# Mutating a nanobody against an Hpt domain-containing protein

The target is an Hpt domain-containing protein from Eisenbacteria bacterium: MDQSNTLIDHSHLEDVSGGDREFEAELMQEFVGSTPRLISDLAQAIVVGDVKRVEISSHTIKGSCRSLGAVLMADPCFQIEKAAREGSLENAPELLQQVQQQFDALCHYIERTWNVKAA

The starting nanobody, numbered sequentially rather than by an antibody scheme: QVQLQESGGGLVQPGGSLRLSCAASGLGDRKYNLGWFRQAPGKEREFVAMIGKTGKNTDYADSVKGRFTISRDNGKNTVYLQMDSLKPEDTAVYYCAAARVVFVGGPIGYLVKSWGQGTQVTVSS

The two are predicted to dock like this:
Amino acid sequence: MDQSNTLIDHSHLEDVSGGDREFEAELMQEFVGSTPRLISDLAQAIVVGDVKRVEISSHTIKGSCRSLGAVLMADPCFQIEKAAREGSLENAPELLQQVQQQFDALCHYIERTWNVKAA
Amino acid sequence: QVQLQESGGGLVQPGGSLRLSCAASGLGDRKYNLGWFRQAPGKEREFVAMIGKTGKNTDYADSVKGRFTISRDNGKNTVYLQMDSLKPEDTAVYYCAAARVVFVGGPIGYLVKSWGQGTQVTVSS
Repeated sequence: MDQSNTLIDHSHLEDVSGGDREFEAELMQEFVGSTPRLISDLAQAIVVGDVKRVEISSHTIKGSCRSLGAVLMADPCFQIEKAAREGSLENAPELLQQVQQQFDALCHYIERTWNVKAA
Repeated sequence: QVQLQESGGGLVQPGGSLRLSCAASGLGDRKYNLGWFRQAPGKEREFVAMIGKTGKNTDYADSVKGRFTISRDNGKNTVYLQMDSLKPEDTAVYYCAAARVVFVGGPIGYLVKSWGQGTQVTVSS
């Protein structure tokens, strides 16, 4: 299984887009443009210890990732969400680092594959 | 500026059909999805259908799936809504919309950038 297929589940993406490459590019552009703010909001919620805000922010990022088929990025978001729902932010800083790392890799892949530019 | 002009509304009996048209101009580089929303008296405007820039990607509200079909003719910059098996609850003003795709709390949604003036559809026995 190559790393590109692992970053985005292309079967899922085709189900969402109907194979419409320009629609996919529009989704990718929106994702790369909007997600930095969402990650920053999540980071801030972790710093201040706002457990409910962490749960909501990580849920939102997870949802966007799953809509695109970005399963590797969705997983640490889900782990943050689950722990926050249980009242714990103990591992949230390390998991946030994984979210950022996956987002950076995904942006690079998106730029190459759909010819969009990260903001 | 994006301008949207609807036509094709009217009065029809339950079970009947109508075809709405929307002529779009000012789209520039075709960066907008085109589609339809509707507003019944006393209700909020609700999503009906959307079609992507190339005409391949379509999206429908659950209440109209299987009965309505959206299509797009980019040669004329026109979007169509074929409405079959119409019901009294389909009565509304139908608005053409030009929209960008966004994420709404995670799921894919639409941010409408331009609206048409609306066309009345009345389904009455």

Every structure and every effect on binding described here comes from computation, not from an experiment.

## 1. Arginine in place of Gly105

Gly105, in the binder's CDR3, only grazes the target's Thr60. Arginine here is predicted to leave affinity about as it is, so the starting design remains the current lead. The arginine also just brushes Thr60, which suggests that a long side chain has room here but finds little to hold.

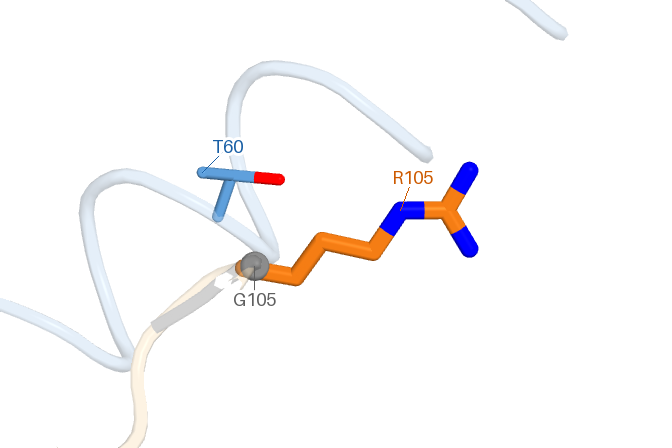
Arginine (orange) in place of the binder's Gly105 (gray), with the target's Thr60 (blue). Only one of the repeated predictions is pictured each time, with dashes for its possible hydrogen bonds; some don't hold up in repeat predictions, and the text doesn't count them.

## 2. Lysine in place of Val101

Val101 of CDR3 rests against the target's Glu26 and Leu27, and its backbone hydrogen-bonds to Glu26. With lysine, the binder is expected to bind far less tightly, and valine stays. The variant cannot be placed reliably on the target. Despite the nearby glutamate, a long, charged side chain probably fits poorly where a compact hydrophobic one meets Leu27.

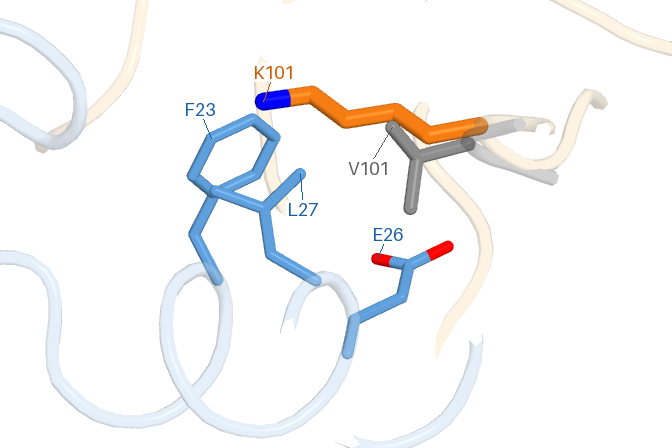
Lysine in place of Val101, laid onto the earlier design's pose beside the target's Phe23, Glu26 and Leu27.

## 3. Threonine in place of Gly106

Gly106 of CDR3 makes a backbone hydrogen bond to the target's Ser67. In the model, threonine seems to diminish affinity sharply, so we keep the glycine. No convincing complex emerges. The loop may need glycine's backbone freedom, or simply its small size, to come this close to the target helix.

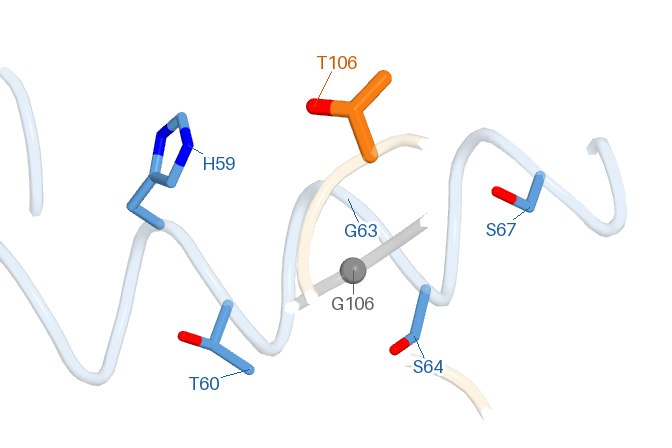
Threonine in place of Gly106, with the target's Gly63, Ser64 and Ser67.

## 4. Alanine in place of Phe103

Phe103 of CDR3 lies between two helical stretches of the target, touching Glu30 and Phe31 on one and Ser64, Ser67 and Leu68 on the other. As for alanine, the binder ends up with much worse predicted binding, and the mutation is dropped. There is no dependable pose to inspect, but a methyl group would presumably leave most of the ring's space empty.

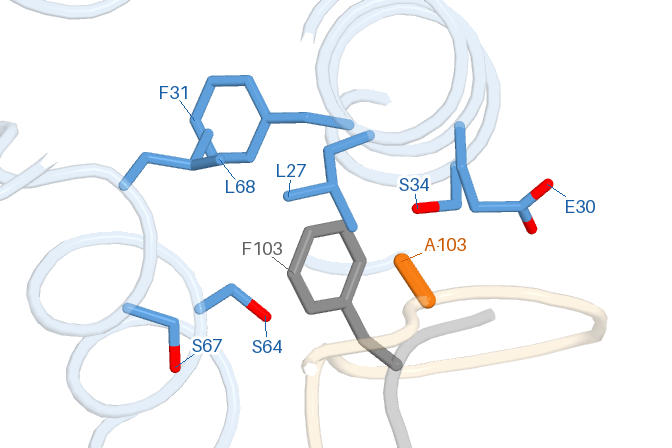
Alanine in place of Phe103, with target residues including Glu30, Phe31, Ser64 and Leu68.

## 5. Phenylalanine in place of Asn57

Asn57, in CDR2, sits against the target's Ser17, Asp20 and Phe23. It hydrogen-bonds to the backbone of Ser17, while its own backbone bonds to Asp20. The predicted affinity conferred by phenylalanine exceeds that of the current lead, and this variant takes over.

The ring gives up the bond to Ser17 but keeps all three neighbours and the backbone bond to Asp20. A broader nonpolar surface against Phe23 likely more than repays the lost bond.

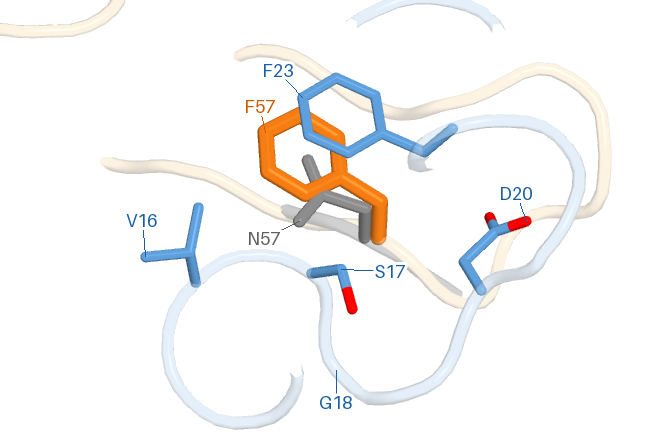
Phenylalanine in place of Asn57, with the target's Ser17, Asp20 and Phe23.

## 6. Mutations at 54, 102, 105 and 106

This variant has lysine in place of Thr54, glutamine in place of Val102, valine in place of Gly105 and histidine in place of Gly106. In CDR2, Thr54 hydrogen-bonds to the target's Asp20 and touches Glu22. In CDR3, Val102 meets the target's Glu30, Gly105 skims His59, Thr60 and Gly63, and Gly106 bonds to Ser67.

Together these mutations are predicted to weaken affinity greatly, and none is kept. The binding mode becomes uncertain. Losing Gly106 is a plausible cause, given variant 3, but the four effects cannot be separated.

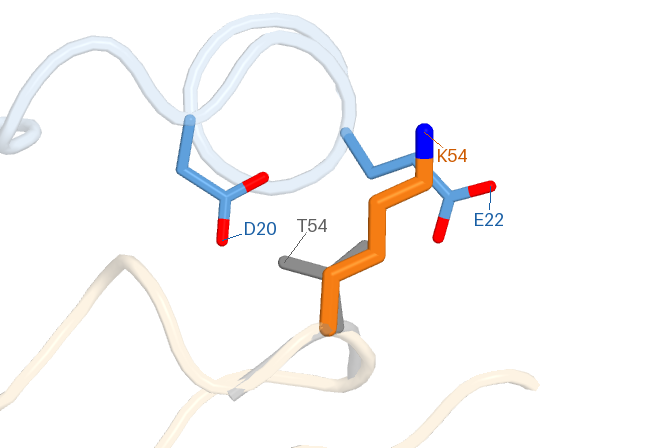
Lysine in place of Thr54, laid onto the earlier design's pose beside the target's Asp20 and Glu22.

## 7. Proline in place of Ile108

In the current lead, Ile108 of CDR3 leans on the target's Phe23 and Leu27. With proline, the binder is expected to bind less tightly, so isoleucine stays.

Proline still reaches Leu27 but trades Phe23 for the target's Val16, and the binder's Val102 loses its contact with the target's Glu30. That second change suggests that proline's constrained backbone shifts other parts of the loop.

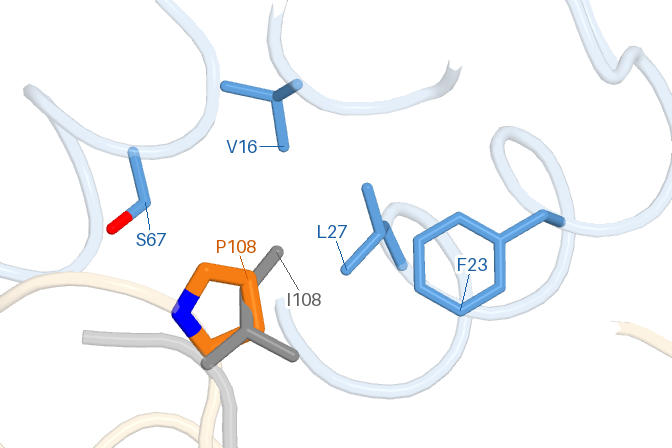
Proline in place of Ile108, with the target's Val16, Phe23, Leu27 and Ser67.

## 8. Glutamine in place of Gly105

The binder's Gly105 makes only glancing contact with the target's His59, Thr60 and Gly63. Glutamine seems to enhance the computed affinity, and it joins Phe57 in the current lead. The new side chain does no more than brush His59 and Thr60, so the contacts do not explain the gain, or why arginine brought none.

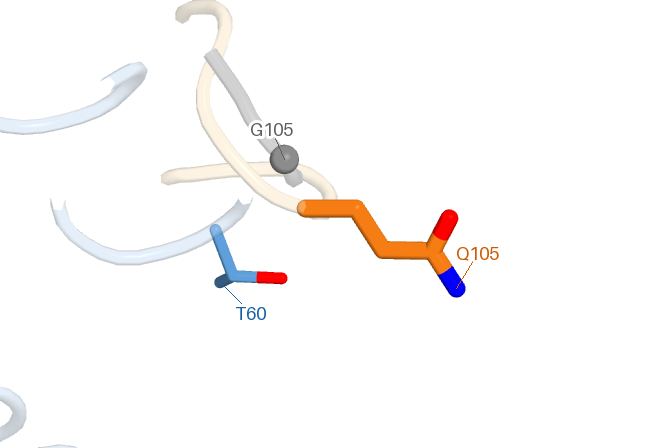
Glutamine in place of Gly105, with the target's Thr60.

## 9. Asparagine in place of Ile108

The binder's Ile108 now lies against the target's Leu27 and Ser67. As for asparagine, the binder is predicted to end up binding far worse, and the mutation is discarded. No reliable pose is found. The position probably needs a nonpolar surface facing Leu27, which would also explain why proline costs less than this polar amide.

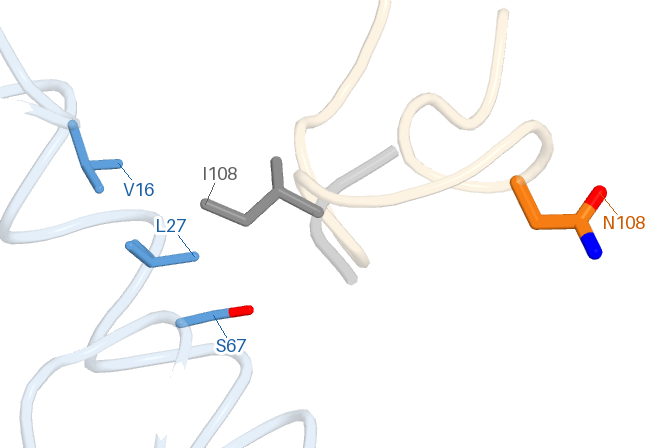
Asparagine in place of Ile108, laid onto the earlier design's pose beside the target's Val16, Leu27 and Ser67.

## 10. Asparagine in place of Phe57

This restores the original CDR2 residue with Gln105 present. Phe57 covers the target's Val16, Ser17, Asp20 and Phe23, and its backbone bonds to Asp20. The modelled affinity with asparagine trails that of the current lead by a wide margin, so the reversal is not kept.

Asparagine hydrogen-bonds to the backbones of Val16 and Ser17 and still touches Asp20 and Phe23, but loses the packing against Val16 and Ser17 and the backbone bond to Asp20. As in variant 5, a small residue's hydrogen bonds appear to be worth less here than a larger one's coverage.

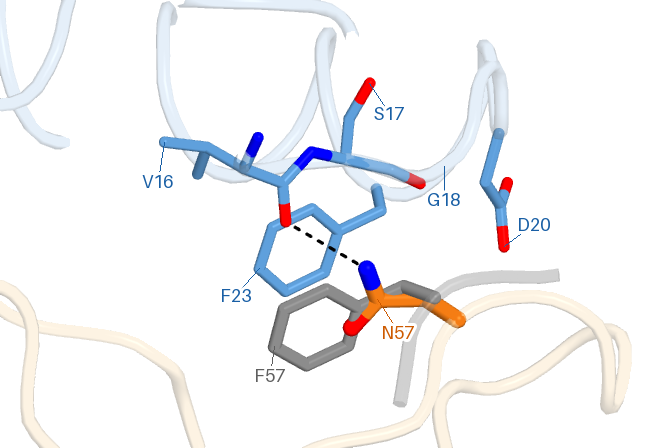
Asparagine in place of Phe57, with the target's Val16, Ser17, Asp20 and Phe23.

## 11. Methionine in place of Phe103

The binder's Phe103 is surrounded by the target's Leu27, Glu30, Phe31, Ser64, Ser67 and Leu68. Methionine is predicted to weaken affinity, and phenylalanine is retained.

Methionine reaches all those neighbours except Ser67. Elsewhere, the binder's Ile108 picks up the target's Val16 and Phe23, but its Thr54 and Val102 stop packing against the target's Asp20 and Glu30, respectively, and its Val101 loses the backbone bond to Glu26. A flexible hydrophobic chain probably fills the site better than alanine, without seating the binder as the rigid ring does.

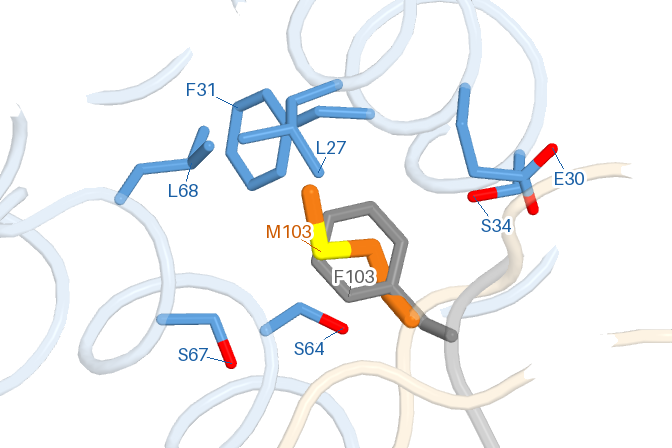
Methionine in place of Phe103, with target residues including Leu27, Phe31, Ser67 and Leu68.

## 12. Mutations at 30, 52, 53 and 57

Here we have serine in place of Arg30 in CDR1 and, in CDR2, serine in place of Gly52, arginine in place of Lys53 and arginine in place of Phe57. Arg30 has no lasting contact, and Gly52 hardly reaches the target's Asp20. Lys53 touches the target's Glu22 and forms a salt bridge with Glu26, while Phe57 covers Val16, Ser17, Asp20 and Phe23. With all four mutations, the binder is expected to bind more tightly, and this variant becomes the current lead.

Ser30 stays out of the interface, while Ser52 hydrogen-bonds to Asp20 and meets Phe23. Arg53 moves the salt bridge to Glu22, which the binder's Lys31 now touches too. Arg57 lets go of Asp20, but lies along Ser17 and Phe23 and bonds to the backbone of Val16. Arginine may supply both bulk and hydrogen bonding, and the new polar groups plausibly suit this acidic patch, though no single mutation can be credited.

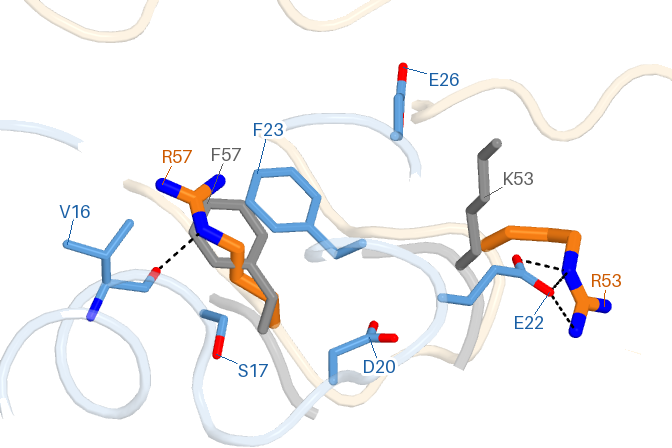
Arginines in place of Phe57 and Lys53, with the target's Val16, Ser17, Asp20, Glu22, Phe23 and Glu26.

## 13. Arginine in place of Asn33

Asn33 of CDR1 hydrogen-bonds to the target's Glu26. Arginine seems to diminish the predicted affinity severely, so asparagine stays. The model settles on no clear complex. Although the charges are complementary, arginine is probably too long for a gap that asparagine already spans.

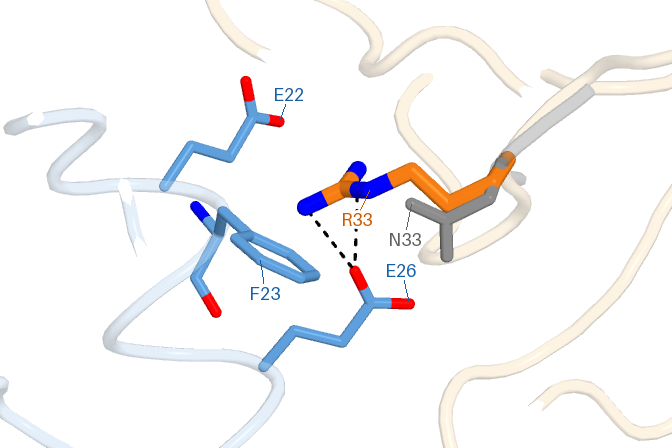
Arginine in place of Asn33, with the target's Glu22, Phe23 and Glu26.

## 14. Mutations at 54, 57, 103 and 106

This variant carries isoleucine in place of Thr54, valine in place of Arg57, tyrosine in place of Phe103 and serine in place of Gly106. Thr54, Arg57 and Gly106 hydrogen-bond to the target's Asp20, Val16 and Ser67, respectively, and Phe103 fills the site between its helices. As for this combination, the binder ends up binding far worse in the prediction, and the current lead stands.

No trustworthy pose results. The mutations may disturb CDR2 and CDR3 at once, so we cannot judge any of them alone.

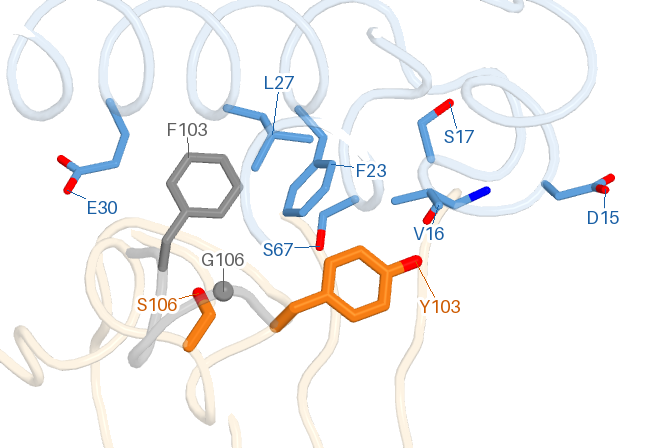
Tyrosine in place of Phe103 and serine in place of Gly106, laid onto the earlier design's pose with target residues including Leu27, Glu30 and Ser67.

## 15. Mutations at 57, 100, 103 and 106

The mutations are histidine in place of Arg57, glycine in place of Arg100, tyrosine in place of Phe103 and aspartate in place of Gly106. Arg100 of CDR3 only grazes the target's Glu26, and the other three make the contacts just described. The computed affinity conferred by this set falls far below that of the current lead, and nothing is carried forward.

The binder's placement is again unresolved. Every variant lacking Gly106 shares this fate, which makes that mutation a suspect without clearing the others.

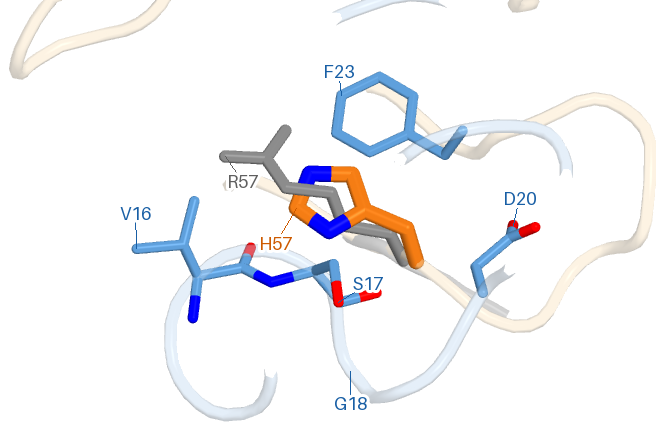
Histidine in place of Arg57, with the target's Val16, Ser17, Asp20 and Phe23.

## 16. Mutations at 33, 57, 100 and 102

This variant puts leucine in place of Asn33, lysine in place of Arg57, valine in place of Arg100 and methionine in place of Val102. Asn33 bonds to the target's Glu26, which Arg100 skims, while Arg57 bonds to the target's Val16 and Val102 touches its Glu30. The set is predicted to weaken affinity and is not adopted.

Lys57 keeps the bond to the Val16 backbone, Met102 still meets Glu30, and Val100 makes no stable contact. Leu33 rests against the target's Phe23, which the binder's Ser52 no longer touches. Glu26 gains a contact with the binder's Lys31 but loses its hydrogen bonds to both position 33 and the Val101 backbone. That loss is a likely cause, though it is not tested separately.

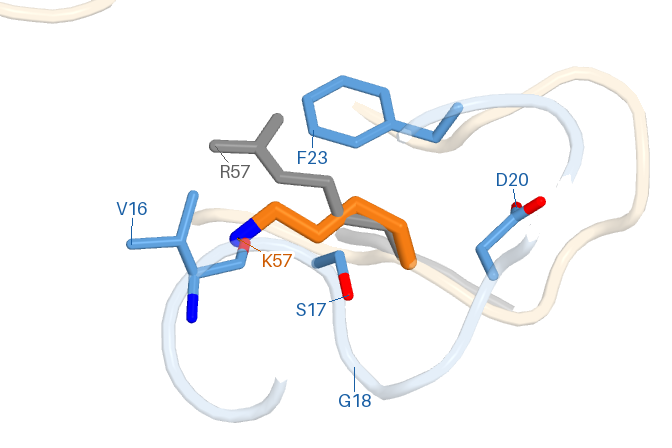
Lysine in place of Arg57, with the target's Val16, Ser17, Asp20 and Phe23.

## The resulting design and what the target wants

The best design overall is variant 12: QVQLQESGGGLVQPGGSLRLSCAASGLGDSKYNLGWFRQAPGKEREFVAMISRTGKRTDYADSVKGRFTISRDNGKNTVYLQMDSLKPEDTAVYYCAAARVVFVQGPIGYLVKSWGQGTQVTVSS

It differs from the start by Ser30, Ser52, Arg53, Arg57 and Gln105. It is predicted to bind far better than the starting nanobody, and its interface is modelled with confidence.

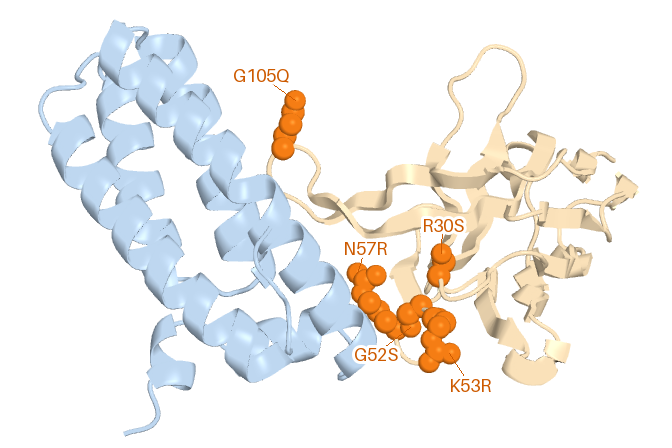
The whole final complex, with the target in pale blue, the binder in pale orange and the side chains that differ from the start as orange spheres.

In CDR3, the predictions favor nonpolar side chains against the target's helices: phenylalanine at 103, valine at 101 and isoleucine at 108, all meeting the target's Leu27. They also favor glycine at 106, whose backbone bonds to the target's Ser67. Glutamine helps at 105, for no evident structural reason.

In CDR2, they favor a large residue at 57 lying over the target's Ser17 and Phe23, either phenylalanine or, with its accompanying mutations, arginine. The best design meets the target's acidic residues with short hydrogen-bonding side chains and one salt bridge: Ser52 and Thr54 to Asp20, Arg53 to Glu22 and, from CDR1, Asn33 to Glu26.

The predictions argue against shrinking Phe103, replacing Gly106, putting proline or asparagine at 108, or returning to asparagine at 57. They also warn against adding positive charge merely because the target surface is acidic, since arginine at 33 and lysine at 101 each cost a great deal of predicted affinity despite being introduced beside the target's Glu26.